Scientist: The target is an FCD domain-containing protein from Clostridium: MNLYEMTKNEVLEMEYNKLNKQMQEIWNQQLKNPNGWTKTKFERVIAEHKVAIMDAIWTGKIIDDKVLNDYSDIQERFKKEIGENKNIKYKF

The starting binder is a nanobody, numbered sequentially along its chain: QVKLQESGGGLVQPGESLTLSCAVSVRISDDWVVGWYRQAPGKQREMVASIYGADILIYLDSVKGRFTVSRDNTKNTVKLQMNSLKPEDTAIYYCNARLTSGSSPRRYWGQGTQVTVSS

Co-folded model of the target and the binder:
Amino acid sequence: MNLYEMTKNEVLEMEYNKLNKQMQEIWNQQLKNPNGWTKTKFERVIAEHKVAIMDAIWTGKIIDDKVLNDYSDIQERFKKEIGENKNIKYKF
Amino acid sequence: QVKLQESGGGLVQPGESLTLSCAVSVRISDDWVVGWYRQAPGKQREMVASIYGADILIYLDSVKGRFTVSRDNTKNTVKLQMNSLKPEDTAIYYCNARLTSGSSPRRYWGQGTQVTVSS
């Protein structure tokens, strides 16, 4: 399953499940106010997810609205390409 | 094979400018995504600036207004103009190119060029 097919919550859950038990406990304790390692990890996971989505849009993929709705900045910056990808695929 | 070669790094003082250049061994076209990443010692690699097509420019928030990414398709080069450099910009800077056609995107990295901003 490609990153661009996953919601933000699904990607975060996937990354959480890769952690050992001790790190999972730290993650859970810091969900509302991440600091240190946890803040860096969240930021990196989100940045990688956004890159995967932008690359997918650029290469003609159709992104589910549930995924796009996580990132309004991507929706605005790539509004033309998102619309063009839907038209080229003729799914409507 | 696609090869990328960075140049233009060096040692500078805070507030100074540098221009990084990346020579790409093949013709860059609109289906390439090109840009710059950096990695400081002990830290994770981070995207600094990327160009999607002709005019979609994406920047790391901390460099917006100071750095400008561009490409020259006639010379097959990608450039990063770095102004108002700060010690926190110290890192190895890597050129990146991604050909995103087909089912498996291919990523290409340069060897990196060191930028050091003295404190």

How does it sit on the target?

Colleague: It has no position that can be assigned with confidence. Every structure and outcome here is computed, and none comes from an assay. Each candidate carries binder substitutions and is compared with the template, the best design so far.

Scientist: If the template acquires Y52V+I58F, which way does binding move?

Colleague: Downward, the prediction says. These CDR2 substitutions remove one aromatic ring and add another, but neither design has a reliable pose to explain the drop.

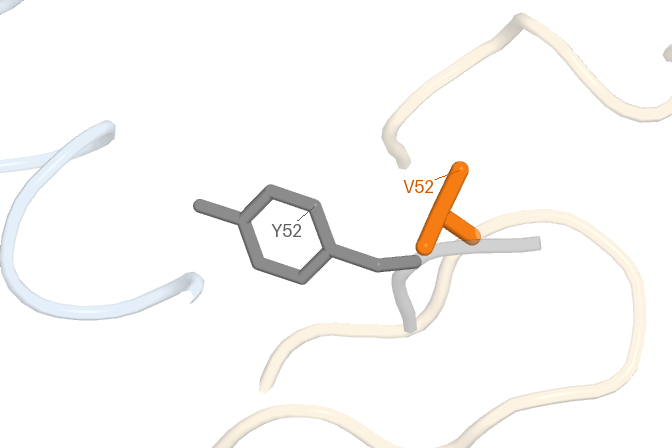
Y52V on the candidate's pose, with the old side chain gray, the new one orange and no target residue, otherwise blue, close enough to draw. Throughout, dashed lines are the polar contacts of just the one model drawn; the discussion ignores those that don't recur across predictions.

Scientist: Does W32F+G53I strengthen or weaken the complex?

Colleague: It is predicted to weaken it. CDR1 gets a smaller ring and CDR2 trades a flexible glycine for a branched side chain. Placement remains uncertain, as does the cause.

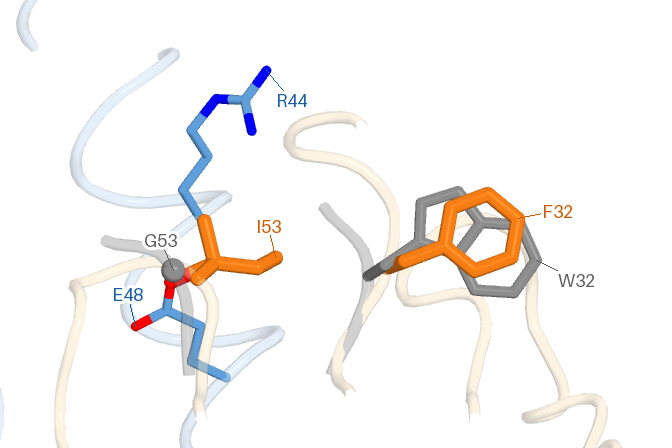
W32F and G53I on the candidate's pose, with target Arg44 and Glu48.

Scientist: Could D31S+G53M cost the binder some grip?

Colleague: Yes, the modelled grip loosens. CDR1 loses a charge and position 53 again gains bulk, with no trustworthy contacts to interpret.

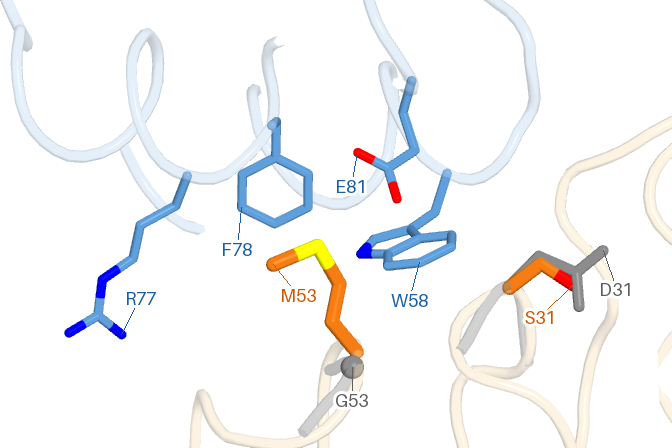
D31S and G53M on the candidate's pose, with target Trp58, Arg77, Phe78 and Glu81.

Scientist: Is D30N+T100R harmful or helpful?

Colleague: Very helpful, as predicted, and it becomes the template. A definite pose appears. In CDR3, Arg100 hydrogen-bonds to the backbone of target Trp58 and lies against that residue and Thr59. In CDR1, Asn30 grazes the same tryptophan. Arginine's reach may help, though either substitution could contribute.

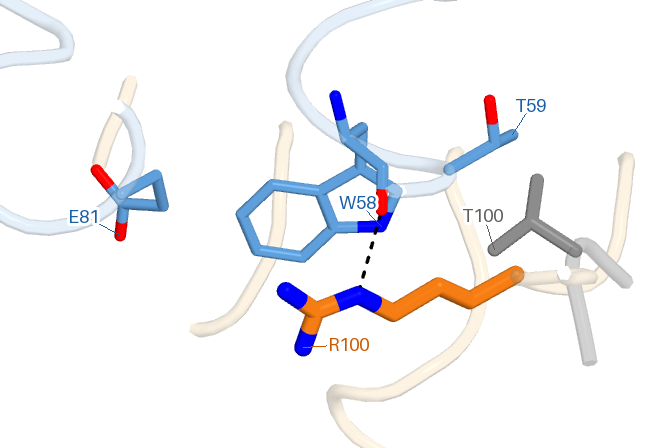
T100R on the candidate's pose, with target Trp58, Thr59 and Glu81.

Scientist: What would you expect from Y52H+R100I?

Colleague: Expect much weaker binding, with no settled pose. The template's Tyr52 covers target Met54, Asp55, Trp58 and Phe78 and hydrogen-bonds to that aspartate. Histidine is shorter, and isoleucine's side chain cannot make Arg100's hydrogen bond, so both losses may matter.

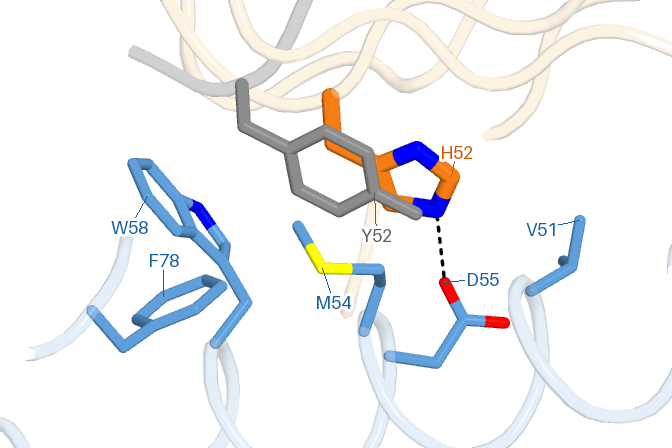
Y52H with target Val51, Met54, Asp55, Trp58 and Phe78.

Scientist: Is V34L+I56M+S103R favourable?

Colleague: Yes, the prediction is favourable, and this is the new template. Binder Ile56 touches only target Phe78, whereas Met56 also reaches Met54, Ile74 and Arg77. A flexible hydrophobic chain plausibly suits that largely greasy patch. Position 34 makes no lasting contact either way, and position 103 loses its faint touch on target Lys61.

The pose also shifts, which blurs the credit. Binder Tyr52 swaps target Phe78 for Phe92, and binder Pro105 leaves target Thr59. At target Arg44, binder Gln44 gains a hydrogen bond while Glu46 trades a salt bridge for packing.

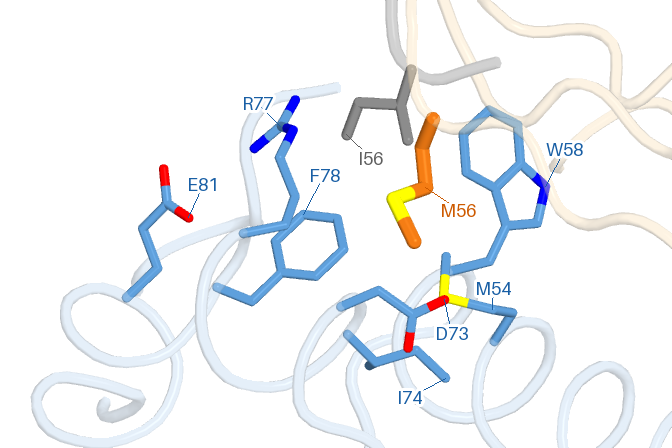
I56M with target Met54, Trp58, Asp73, Ile74, Arg77, Phe78 and Glu81.

Scientist: With G53L+R100D, which direction does binding take?

Colleague: Sharply downward in the model, and the pose becomes uncertain. Binder Gly53 skims target Trp58 and Phe92, so leucine may crowd them. Aspartate lacks Arg100's reach and might be repelled by target Asp55.

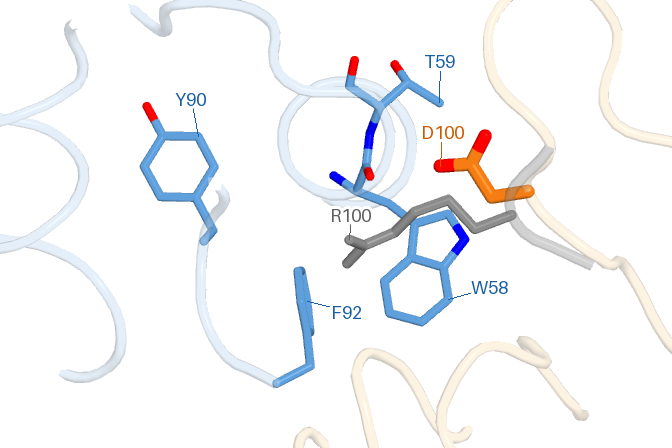
R100D on the template's pose, with target Trp58, Thr59, Tyr90 and Phe92.

Scientist: Does I58G+R100K make the complex stronger or weaker?

Colleague: Far weaker, as computed, with no reliable placement. Glycine removes the side chain with which binder Ile58 meets target Lys50 and Met54. Lysine keeps Arg100's charge but may not reproduce its bond to target Trp58. The effects cannot be separated.

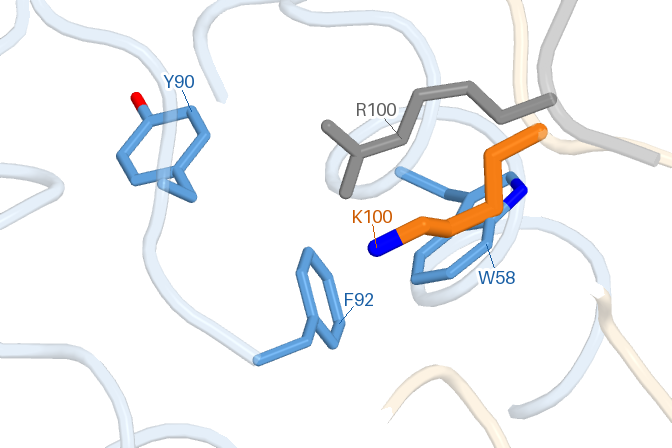
R100K on the template's pose, with target Trp58, Tyr90 and Phe92.

Scientist: Could D31E+Y52P+R98A loosen the grip?

Colleague: Yes, the predicted grip loosens greatly and the pose is lost. Binder Asp31 only brushes target Trp58, but Tyr52 and CDR3's Arg98 both hold target Asp55, by a hydrogen bond and a salt bridge respectively. Proline and alanine supply neither, which probably matters more.

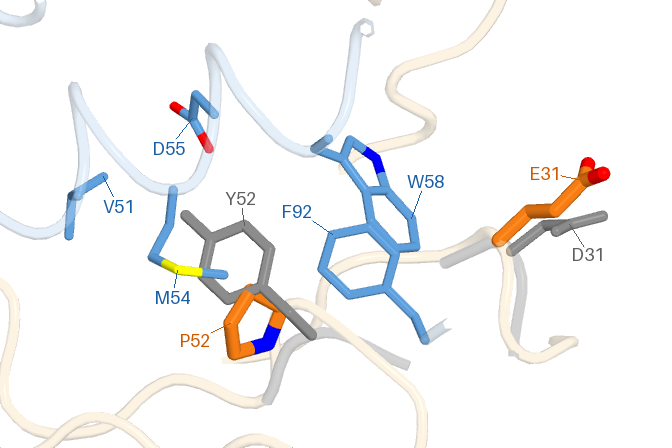
D31E and Y52P on the template's pose, with target Val51, Met54, Asp55, Trp58 and Phe92.

Scientist: Does L57T+R100Y harm or help?

Colleague: It is predicted to help, and becomes the template. Tyr100 gives up arginine's backbone bond to target Trp58, but hydrogen-bonds to target Asp55 and rests against Asp55, Trp58 and Thr59. A ring with a polar tip seems suited to this mixed surface, although Thr57, which like the leucine has no stable contact, could act indirectly.

Elsewhere, binder Met56 gains target Phe92, binder Ile58 gains target Val51, and binder Ser62 makes a backbone hydrogen bond with target Glu43. Binder Arg107 loses its salt bridge to target Asp55.

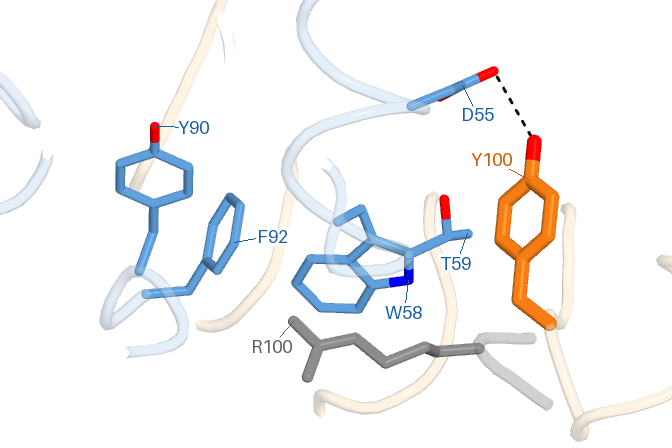
R100Y with target Asp55, Trp58, Thr59, Tyr90 and Phe92.

Scientist: What should I expect with G53L+M56L?

Colleague: Expect far weaker binding, in a shifted pose. Leu53 meets target Met54, while Leu56 touches target Ala47 instead of methionine's patch. The binder also loses Tyr52's contact with target Phe92, Ser62's bond to target Glu43 and Lys64's salt bridge to target Asp73. Added bulk or branching may push CDR2 out of place.

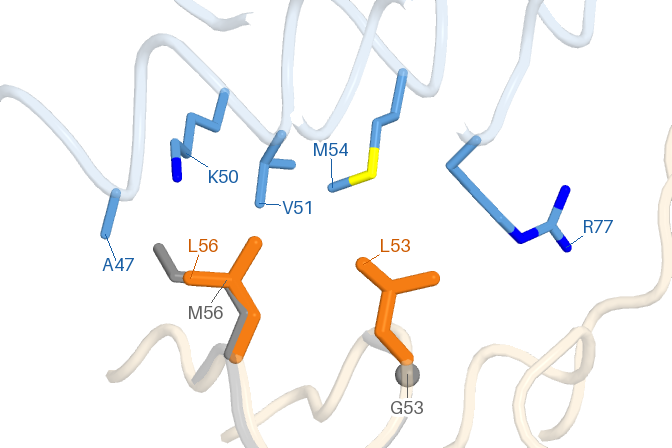
G53L and M56L on the candidate's pose, with target Ala47, Lys50, Val51, Met54 and Arg77.

Scientist: Would Y100T+R106G be a favourable change?

Colleague: It is predicted to be about neutral, so the template stays. Thr100 replaces tyrosine's packing and its bond to target Asp55 with a hydrogen bond to target Trp58. Position 106 has no persistent contact before or after. The ring thus seems dispensable here, perhaps because the new bond compensates.

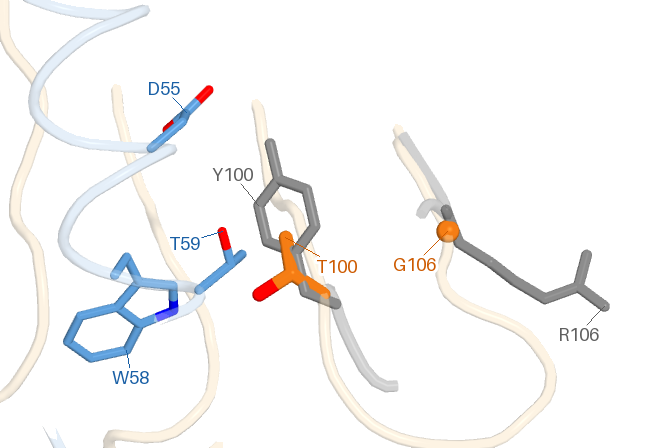
Y100T and R106G with target Asp55, Trp58 and Thr59.

Scientist: Where does binding go with Y52T+D55L+Y100V?

Colleague: Steeply downward, the model says, leaving no dependable pose. Both tyrosines lose their rings and their bonds to target Asp55. The binder's own Asp55, in CDR2, forms a salt bridge with target Arg77 that leucine cannot keep. Any of these losses could contribute.

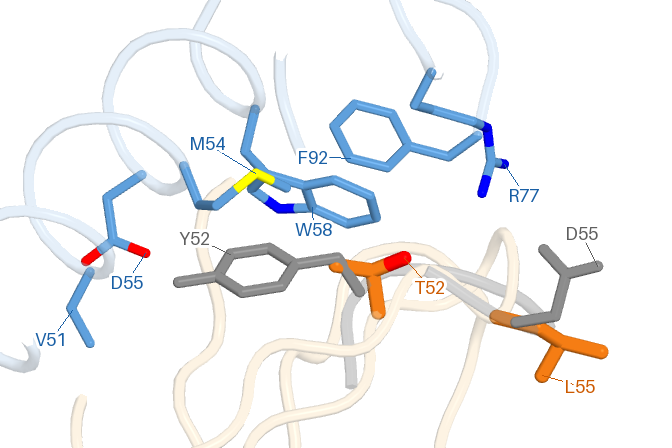
Y52T and D55L on the template's pose, with target Val51, Met54, Asp55, Trp58, Arg77 and Phe92.

Scientist: Does Y52K+I58V+Y100T strengthen or weaken things?

Colleague: It greatly weakens the computed complex, whose pose is unresolved. Thr100 is tolerated alongside R106G, so suspicion falls on CDR2. Lysine lacks Tyr52's flat surface, and valine offers less than Ile58 to target Lys50, Val51 and Met54.

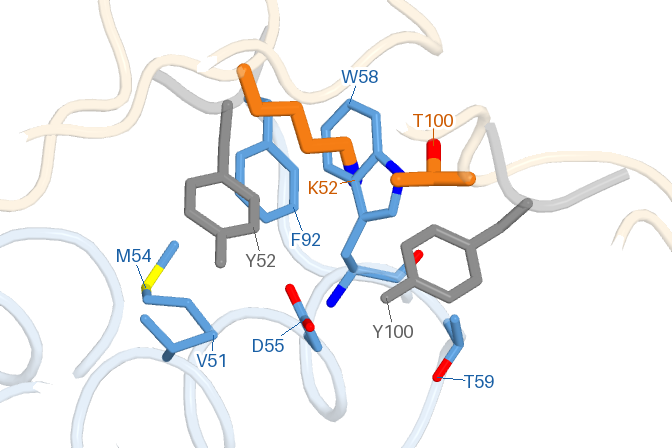
Y52K and Y100T on the template's pose, with target Val51, Met54, Asp55, Trp58, Thr59 and Phe92.

Scientist: Might Y52L+G53T+Y100F cost some grip?

Colleague: Yes, a great deal of predicted grip, along with the pose. Leucine and phenylalanine are hydrophobic but lack the tyrosine hydroxyls that bond to target Asp55. Threonine may also crowd target Trp58 and Phe92.

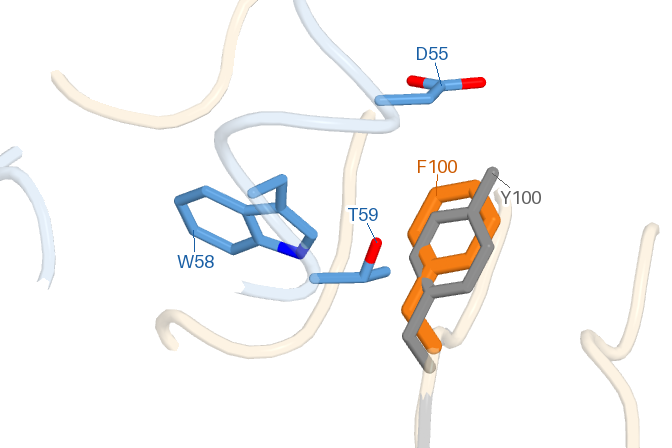
Y100F on the template's pose, with target Asp55, Trp58 and Thr59.

Scientist: Is N30D+M56I+R98W harmful or helpful?

Colleague: Harmful, by prediction, and the binder sits differently. Position 30 loses its light contact with target Trp58, and Ile56 leaves methionine's patch for target Arg44 and Glu48. Trp98 lies against target Val51 and Met54, which apparently does not make up for losses that include Arg98's salt bridge.

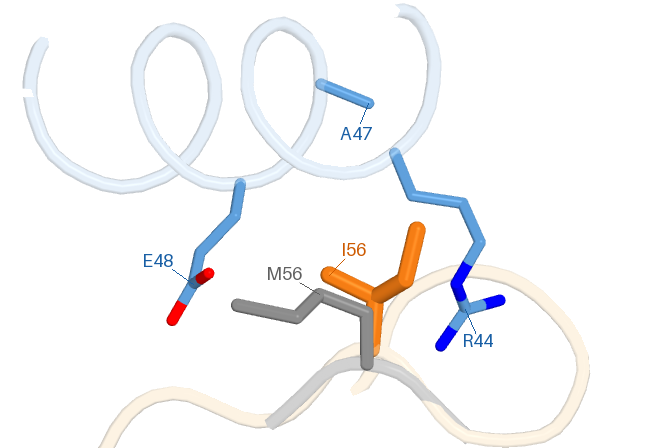
M56I on the candidate's pose, with target Arg44, Ala47 and Glu48.

Scientist: What do you expect from N30W+Y52K+Y59K?

Colleague: Expect much weaker binding and no clear placement. Binder Asn30 and Tyr59 only graze target Trp58 and Lys50 respectively, so losing Tyr52's broad contact is the likelier cause. Tryptophan's bulk, or a new lysine near target Lys50, could add to it.

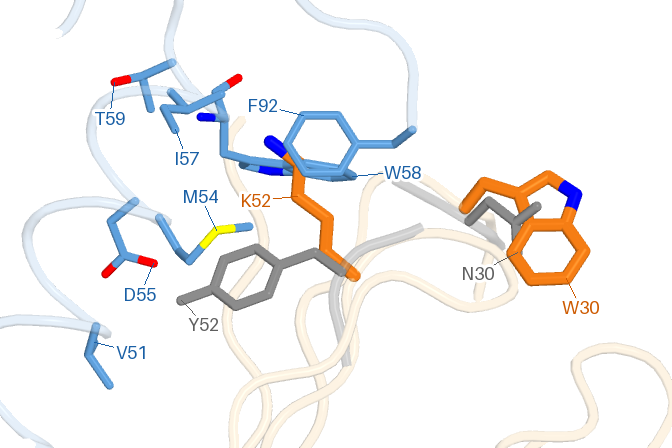
N30W and Y52K on the template's pose, with target Val51, Met54, Asp55, Ile57, Trp58, Thr59 and Phe92.

Scientist: Is M56T+R98W+Y100T favourable?

Colleague: No, it is predicted to be strongly unfavourable, without a convincing pose. Threonine is probably too short for Met56's patch, and replacing Arg98 and Tyr100 together removes both residues' bonds to target Asp55.

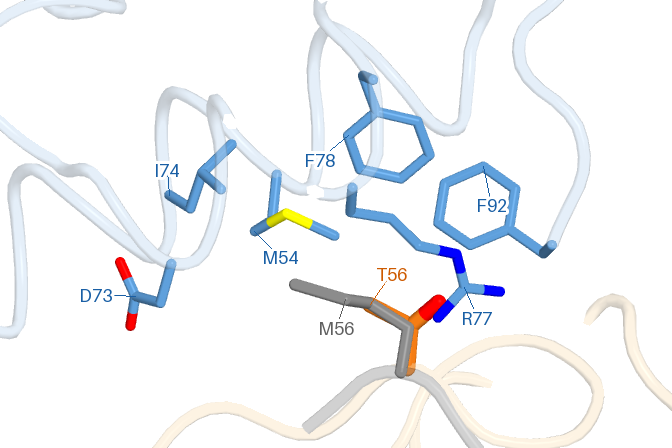
M56T on the template's pose, with target Met54, Asp73, Ile74, Arg77, Phe78 and Phe92.

Scientist: Which design is best overall?

Colleague: The one carrying D30N+V34L+I56M+L57T+T100Y+S103R, predicted to bind far better than the start through a confidently modelled interface: QVKLQESGGGLVQPGESLTLSCAVSVRISNDWVLGWYRQAPGKQREMVASIYGADMTIYLDSVKGRFTVSRDNTKNTVKLQMNSLKPEDTAIYYCNARLYSGRSPRRYWGQGTQVTVSS

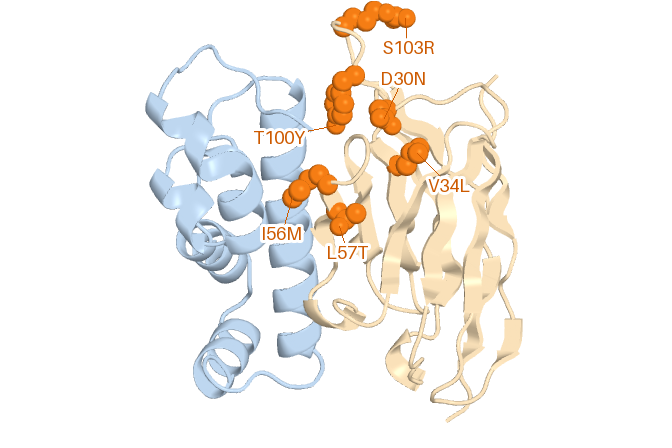
The whole final complex, target pale blue and binder pale orange, with side chains that differ from the start as orange spheres.

Scientist: So what does this target want from a binder?

Colleague: The predictions favor covering the helical surface around target Met54 and Trp58 while supplying polar partners for target Asp55. Binder Tyr52 does both, and Arg98 adds a salt bridge. Position 100 seems to suit a hydrogen-bonding side chain, with tyrosine in the best design and threonine comparable in one setting.

In CDR2, they favor flexible Met56 against target Met54, Ile74, Arg77 and Phe92, hydrophobic Ile58 against target Val51 and Met54, and acidic Asp55 opposite target Arg77. The framework contributes too: binder Gln44 and Glu46 meet target Arg44, Met47 meets target Ala47 and Val51, Leu60 and Ser62 meet target Glu43, and Lys64 pairs with target Asp73.

They argue against replacing binder Tyr52 or Arg98, enlarging Gly53, shrinking Ile58 or putting a branched side chain at 56. Since every candidate combines substitutions, these preferences are inferences.